The target is a bacterial threonyl-tRNA synthetase editing domain-containing protein.

Target sequence: MKLLMFYAHDFWYRTHERVLETVPDVPSEETHREIAVIFYHAEETDRDREDKVAVKWVKNAKWLARKFGTQRILLHSFNHLASTKAPADVARRLAAVVRDRLERTGFTVSETPFGYQNEWKIHVSGDSLAKVFKEI

Starting nanobody, numbered sequentially along its chain: QVQLQESGGGLVQAGGSLRLSCAVSGITVSRNGMYWYRQAPGKQRELVAIILVRGNIFYADSAKGRFTISRDNTKNTVYLQMDNLKPEDTAVYYCNAYVGDSDYWGQGTQVTVSS

Predicted starting complex, target first:
């Protein structure tokens, strides 16, 4: 799994195109402020280690959010960080588990719609730790 | 204190059914993600089923179409209904909850499926 993580003063997205026919056709547009934004790419090998991936993903998300004093986390599927891609059901299950664990520990979690191409704009903080890449 | 107690294991013939129960105390099953795992002799513990707070349900490929996870919020209990059992389902089955930053496990219940 690859994570590209940002602390953002502002994150906006709008659904552009549904690319998975099995997901609902429910367009959305949201703005989030002072938020940890986590771009994630599930890889083919993650299907054999989902419990370890979920633990590491939760740890990194909490670390970033706590570092910048926010309780808000956004998860964004972003399949541009690696050469392989996990099956969609693996990626959705991992994200659902991670969301559940984060919410149980006091974080407010948002997600961009899975199975969409999304238009987005991000105002990343200038702090050196506001941009972190992790291989988990 | 969080405690998980599995029951309902036993010996069953292939093609048979069992219902496992996990009685939970110290937390509520409606406010926590609940998990079933199993471990066969000489193998690593593997995921079987998940029920999340939001009601999302997931199964391992080996369990899909045969096993059903559910919960009873009034009894604070999680269930695993296992149908069309196969010898490869023979394992100790564990109930699990992830609470705060810690995993909590039951003692396990043995399921043995004879051919």
């Amino acid at each position: 799994m690859k994570l590209l993580m940002f602390y953002a003063h502002d994150f906006w997205y709008r659904t552009h195109e549904r690319v998975l026919e099995t997901v609902p056709d429910v367009p959305s547009e949201e703005t989030h402020r002072e938020i940890a934004v986590i771009f994630y790419h599930a890889e083919e090998t993650d299907r054999d280690r989902e419990d370890k991936v979920a633990v590491k993903w939760v740890k990194n998300a909490k670390w970033l959010a706590r570092k910048f004093g926010t309780q808000r986390i956004l998860l964004h599927s972003f399949n541009h960080l690696a050469s392989t891609k996990a099956p969609a059901d693996v990626a959705r299950r991992l994200a659902a588990v991670v969301r559940d664990r984060l919410e149980r520990t006091g974080f407010t979690v948002s997600e961009t719609p899975f199975g969409y191409q999304n238009e987005w704009k991000i105002h990343v903080s200038g702090d050196s730790l506001a941009k972190v890449f992790k291989e988990i | 204190q969080v405690q998980l107690q599995e029951s309902g294991g036993g010996l069953v013939q292939a093609g048979g059914s069992l219902r496992l129960s996990c009685a939970v105390s110290g937390i509520t099953v409606s406010r926590n993600g609940m998990y079933w795992y199993r471990q066969a002799p000489g193998k690593q513990r593997e995921l079987v089923a998940i029920i999340l707070v939001r009601g999302n349900i997931f199964y391992a490929d080996s369990a899909k179409g045969r096993f059903t996870i559910s919960r009873d919020n009034t009894k604070n209990t999680v269930y695993l209904q296992m149908d069309n059992l196969k010898p490869e389902d023979t394992a100790v089955y564990y109930c699990n909850a992830y609470v705060g930053d810690s995993d909590y496990w039951g003692q396990g219940t043995q399921v043995t499926v004879s051919s």

Every structure and outcome here comes from computation, and no affinity has been measured.

## Round 1: positions 52 and 100

Is binding lost with L to A at position 52 and G to A at position 100? The binder's L52, in CDR2, rests against target A96, V97 and D100, while its G100, in CDR3, grazes target K62 and T105.

Yes, predicted binding declines, and no reliable pose emerges. Shortening the leucine probably sacrifices hydrophobic contact, but we cannot separate the two substitutions.

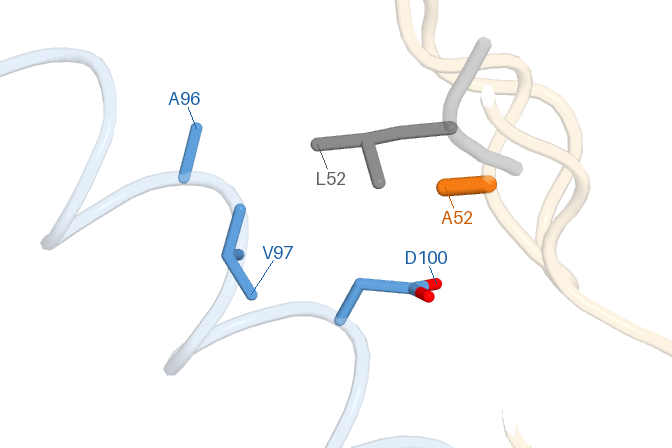
L to A at position 52 beside target A96, V97 and D100, with the old side chain gray, the new one orange and target residues blue. These views use one predicted model apiece and draw its polar contacts as dashes; the text follows the consensus of the predictions, so the two can differ.

## Round 2: position 101

The binder's D101, in CDR3, forms a salt bridge with target K62. With D to Y at position 101, would you expect a stronger or weaker binder?

Weaker, by prediction, with no dependable pose. A neutral tyrosine cannot replace the charge pairing with lysine, which likely explains the decline.

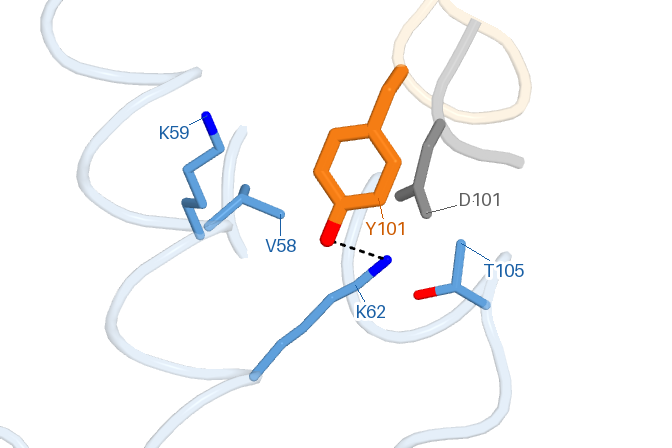
D to Y at position 101, with target V58, K59, K62 and T105.

## Round 3: position 59

The binder's Y59, in CDR2, only brushes target R93. Tighter or looser binding after Y to W at position 59?

Looser, as modelled, and the placement becomes uncertain. So faint a contact hardly explains this; perhaps the larger ring disturbs the nanobody's own structure.

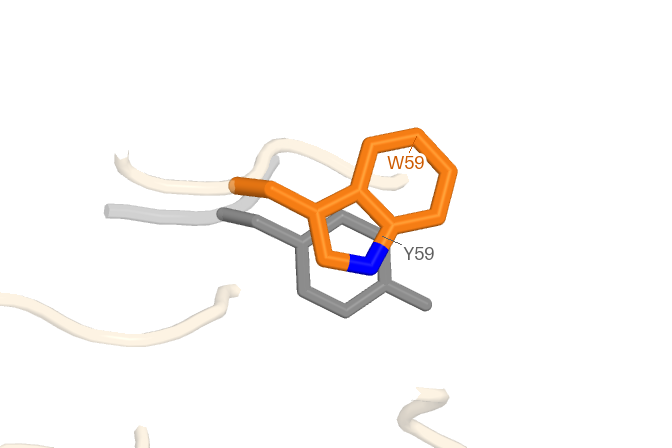
Y to W at position 59, with no target residue near enough to draw.

## Round 4: position 59

Is binding impaired by Y to L at position 59, which puts a smaller side chain at that same light contact with target R93?

Yes, it is predicted to be impaired, again without a trustworthy pose. Extra bulk cannot explain both results, so tyrosine itself may help support this part of the binder.

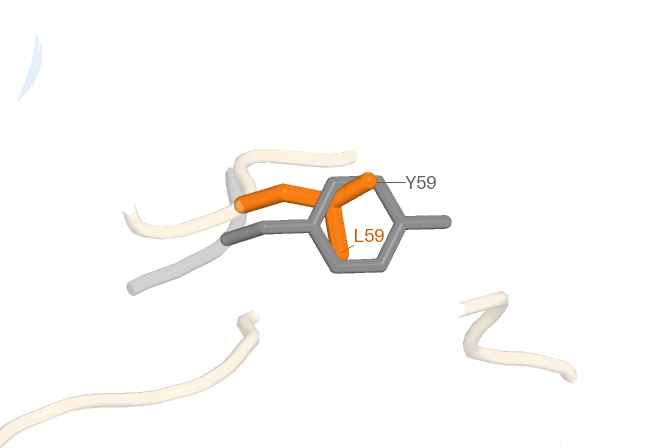
L in place of Y at position 59, with no target residue within drawing range.

## Round 5: positions 59 and 100

Could you tell me whether Y to E at position 59, with G to V at position 100, improves affinity? The binder's Y59 skims target R93, and its G100 skims target K62 and T105.

No, computed affinity drops, and the pose is unresolved. Losing the tyrosine may suffice, though a branched valine could also restrict a loop that needs glycine's flexibility.

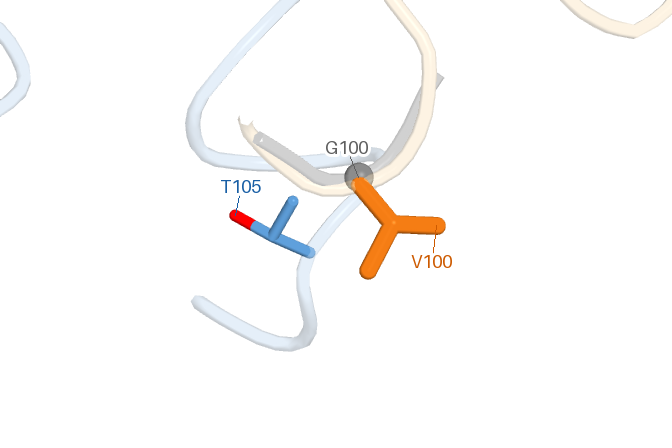
G to V at position 100, with target T105.

## Round 6: positions 35 and 58

The binder's Y35, in CDR1, hydrogen-bonds to target R101, and its F58, in CDR2, lies against target R93 and A96. Is binding lost with Y to K at position 35 and F to S at position 58?

Yes, modelled binding declines, leaving no credible pose. Lysine brings positive charge toward an arginine, and serine gives up a broad packing surface. Either could be responsible.

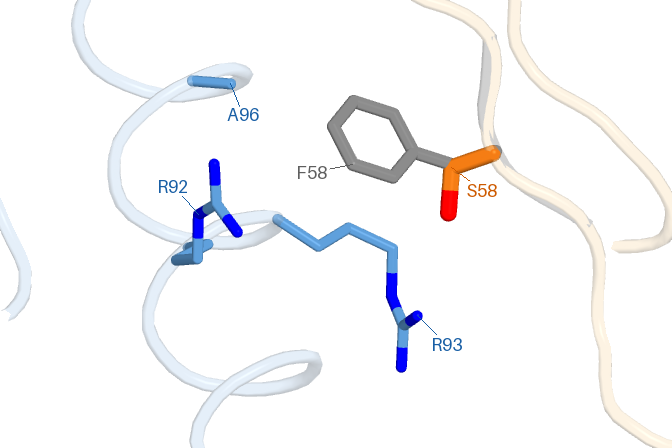
F to S at position 58, laid onto the earlier design's pose, with target R92, R93 and A96.

## Round 7: position 58

Suppose we make only F to Y at position 58, adding a hydroxyl to the ring that meets target R93 and A96. Stronger or weaker?

Weaker is the prediction, and no convincing pose is found. The hydroxyl may be awkward to accommodate, though we have no contacts to confirm that.

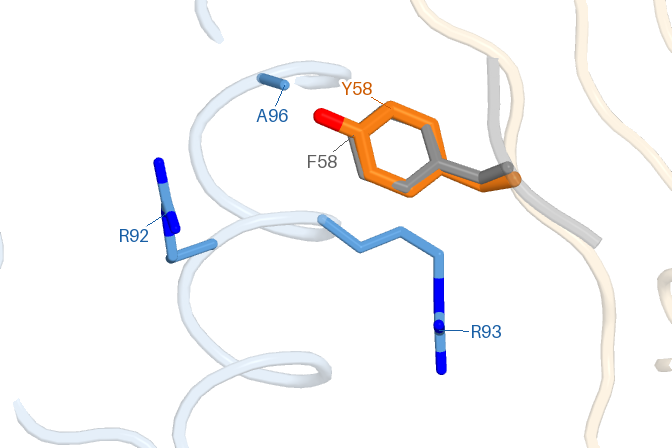
F to Y at position 58, with target R92, R93 and A96.

## Round 8: position 103

The binder's D103, in CDR3, has no consistent contact with the target. Tighter or looser after D to N at position 103?

Much tighter, by prediction, and this variant replaces the starting design as the current lead. N103 lightly touches target D51, while binder N32 loses its hydrogen bond to target R104. Asparagine keeps aspartate's shape without its charge, so the gain plausibly comes from relieving repulsion with D51.

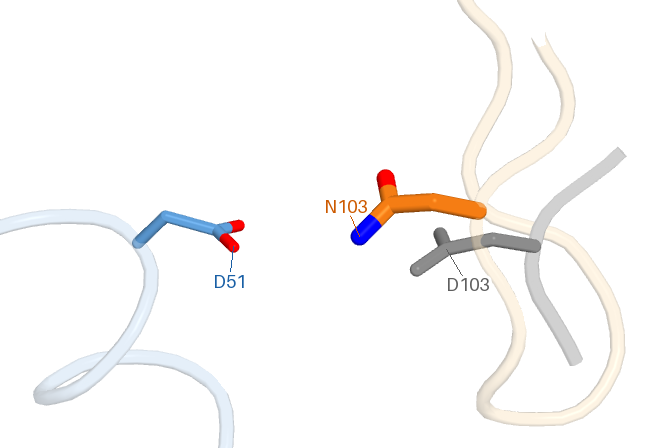
D to N at position 103, with target D51.

## Round 9: positions 33 and 59

Is binding impaired by G to Y at position 33 together with Y to W at position 59? The binder's G33, in CDR1, just reaches target D100, and its Y59 just reaches target R93.

Yes, severely in the prediction, with no reliable pose. A large ring may not fit where glycine sat, but tryptophan at 59 was already unfavorable alone, so we cannot pin this on position 33.

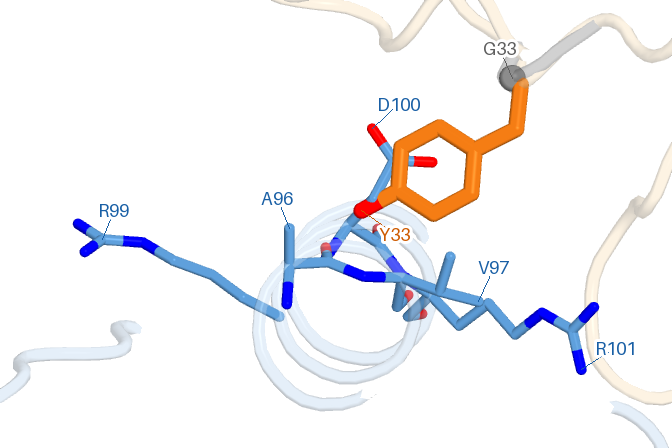
G to Y at position 33, laid onto the earlier design's pose, with target A96, V97, R99, D100 and R101.

## Round 10: positions 31 and 102

The binder's R31, in CDR1, makes a backbone hydrogen bond to target R104, while its S102, in CDR3, has no lasting target contact. Would you say R to G at position 31, with S to R at position 102, improves affinity?

Yes, predicted affinity improves, and both substitutions enter the current lead. G31 only grazes R104, and R102 finds no stable partner. Removing a positive charge near R104 may help, but neither substitution is tested alone.

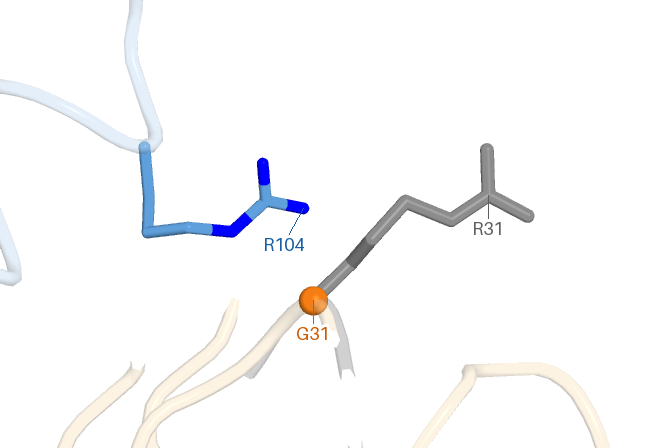
R to G at position 31, with target R104.

## Round 11: position 54

The binder's R54, in CDR2, forms a salt bridge with target E103 but also sits near the like charge of target R99. Is binding lost with R to N at position 54?

Yes, computed binding declines. N54 holds no steady contact, and binder V53 stops packing against target D100. Binder Y37 gains contact with target D51, and binder Y59 a backbone hydrogen bond to target R93. Apparently the salt bridge is worth more than these gains and any relief from repulsion.

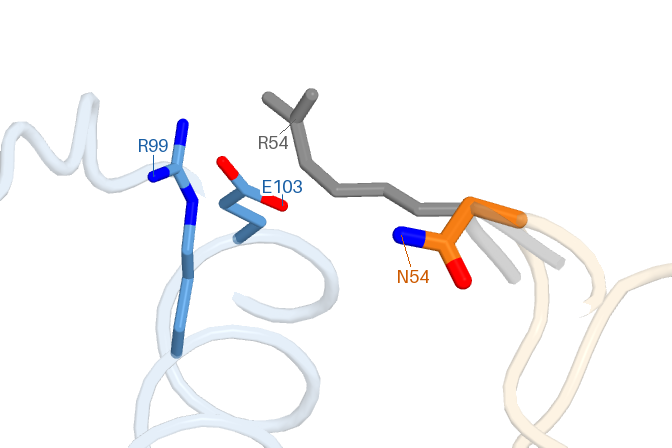
R to N at position 54, with target R99 and E103.

## Round 12: position 52

If we make L to E at position 52, where the leucine nestles against target A96, V97 and D100, do you expect a stronger or weaker binder?

Far weaker, as modelled, with no dependable pose. Glutamate would put a negative charge against nonpolar side chains and beside an aspartate. Together with round 1, this suggests the site needs a substantial hydrophobic residue.

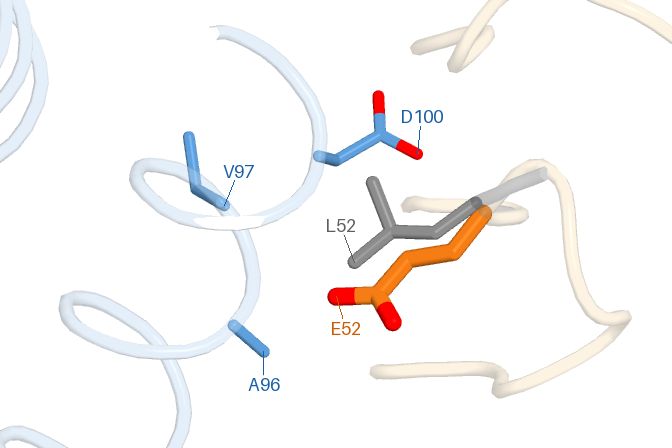
L to E at position 52, laid onto the earlier design's pose, with target A96, V97 and D100.

## Round 13: position 54

Tighter or looser after R to Y at position 54, where the binder's arginine pairs with target E103 and lies close to target R99?

Much looser, by prediction, and the pose is unresolved. Like asparagine, tyrosine cannot form the salt bridge, and its rigid ring may also fit poorly.

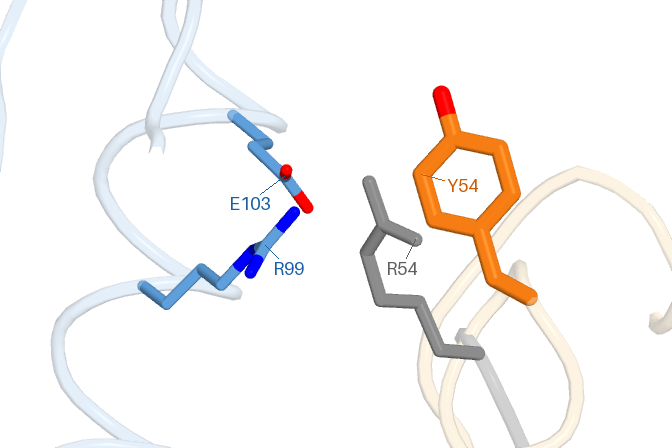
R to Y at position 54, with target R99 and E103.

## Round 14: position 103

The binder's N103 makes a glancing contact with target D51. Is binding impaired by N to G at position 103?

No, predicted binding is about the same, and the current lead keeps its asparagine. G103 has no regular target contact, while binder Y98 gains a hydrogen bond to D51. Since glycine does about as well, round 8's gain probably owes more to removing aspartate than to adding an amide.

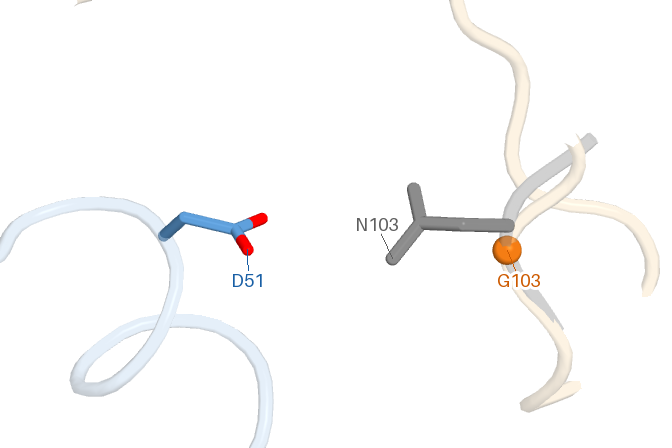
N to G at position 103, with target D51.

## Round 15: position 35

In the current lead, binder Y35 leans on target V97. Can you tell me whether Y to I at position 35 improves affinity?

No, modelled affinity drops sharply. I35 still meets V97, and binder Y37 and I50 gain packing against target D51 and V97 respectively, but binder Y98 loses contact with target V55. Hydrophobicity alone seems insufficient. Both isoleucine and the lysine of round 6 lack the ring and hydroxyl that can reach target R101.

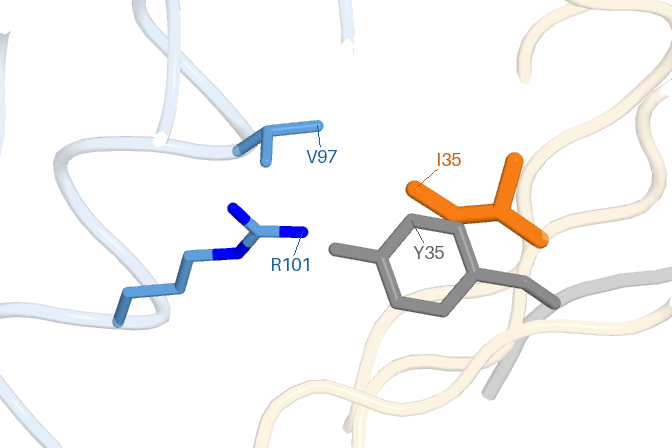
Y to I at position 35, with target V97 and R101.

## Round 16: position 58

Binder F58 still lies against target R93 and A96. Is binding lost with F to Y at position 58, now made in the current lead?

Yes, predicted binding declines steeply. Y58 keeps the same partners, binder Y59 gains a backbone hydrogen bond to target R93, and binder D61 forms a salt bridge with target R47. Binder Y98, however, loses its packing against target V55. These contacts do not readily explain so large a drop, but the added hydroxyl is unfavorable in both backgrounds.

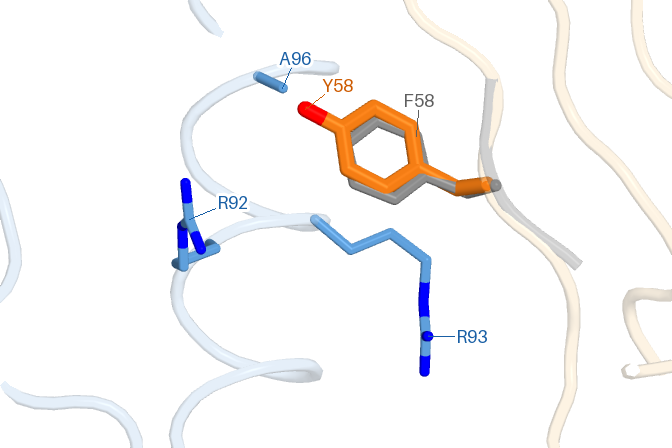
Y in place of F at position 58, with target R92, R93 and A96.

## Round 17: position 56

The binder's N56, in CDR2, has no persistent target contact. With N to E at position 56, would you call the result stronger or weaker?

Much stronger, by prediction, and it becomes the current lead. E56 forms a salt bridge with target R99, and binder R54 now packs against that arginine. The glutamate probably offsets the repulsion between them while R54 keeps its pairing with target E103. The Y59 hydrogen bond and D61 salt bridge of round 16 appear too, so those alone are unlikely to explain the gain.

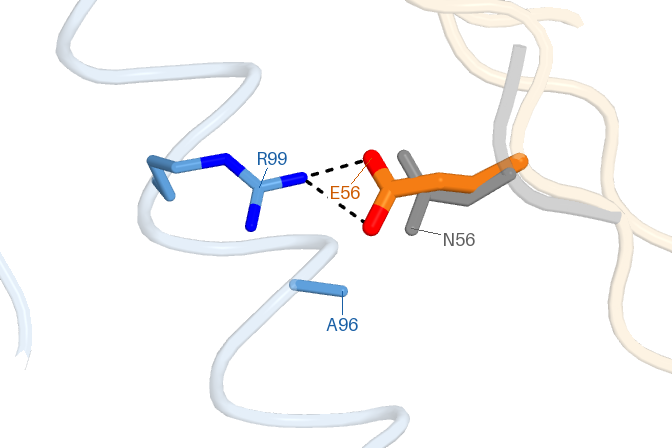
N to E at position 56, with target A96 and R99.

## What the target wants

The best design overall carries R to G at position 31, N to E at 56, S to R at 102 and D to N at 103. It is predicted to bind far better than the starting nanobody, with a confidently modelled interface.

Final sequence: QVQLQESGGGLVQAGGSLRLSCAVSGITVSGNGMYWYRQAPGKQRELVAIILVRGEIFYADSAKGRFTISRDNTKNTVYLQMDNLKPEDTAVYYCNAYVGDRNYWGQGTQVTVSS

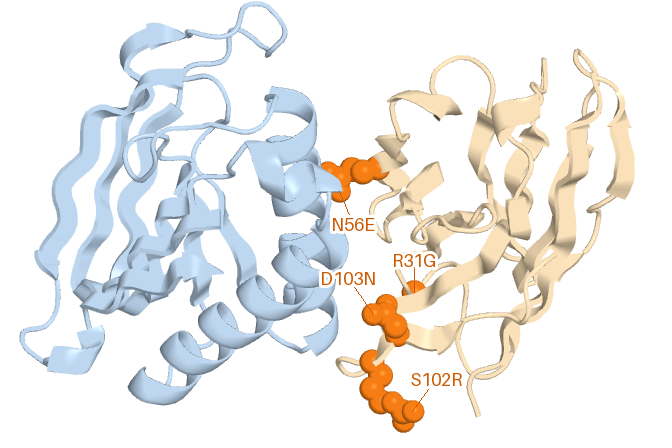
The final complex, with the target pale blue, the binder pale orange and side chains that differ from the start as orange spheres.

The predictions favor hydrophobic and aromatic packing along the target helix that runs from R93 to R104. On the binder, that means leucine at 52, phenylalanine at 58, and tyrosine at 35, which contacts target V97 and hydrogen-bonds to target R101. Binder L47, I50, V53 and Y98 add packing, though none is varied. Tyrosine is also preferred at 59, even though it bonds to the target through its backbone.

Around this core, the predictions favor matched charges: binder R54 with target E103, binder E56 with target R99, and binder D101 with target K62. The framework's D61 and K64 also pair with target R47 and D89. Binder position 103 does best uncharged, with asparagine hydrogen-bonding to target D51 in the final model, while G31 and R102 are supported only as a pair.

The predictions argue against an acid at binder position 52 or 103, a hydroxyl on the ring at 58, replacing the tyrosines at 35 and 59, and giving up the charges at 54 and 101.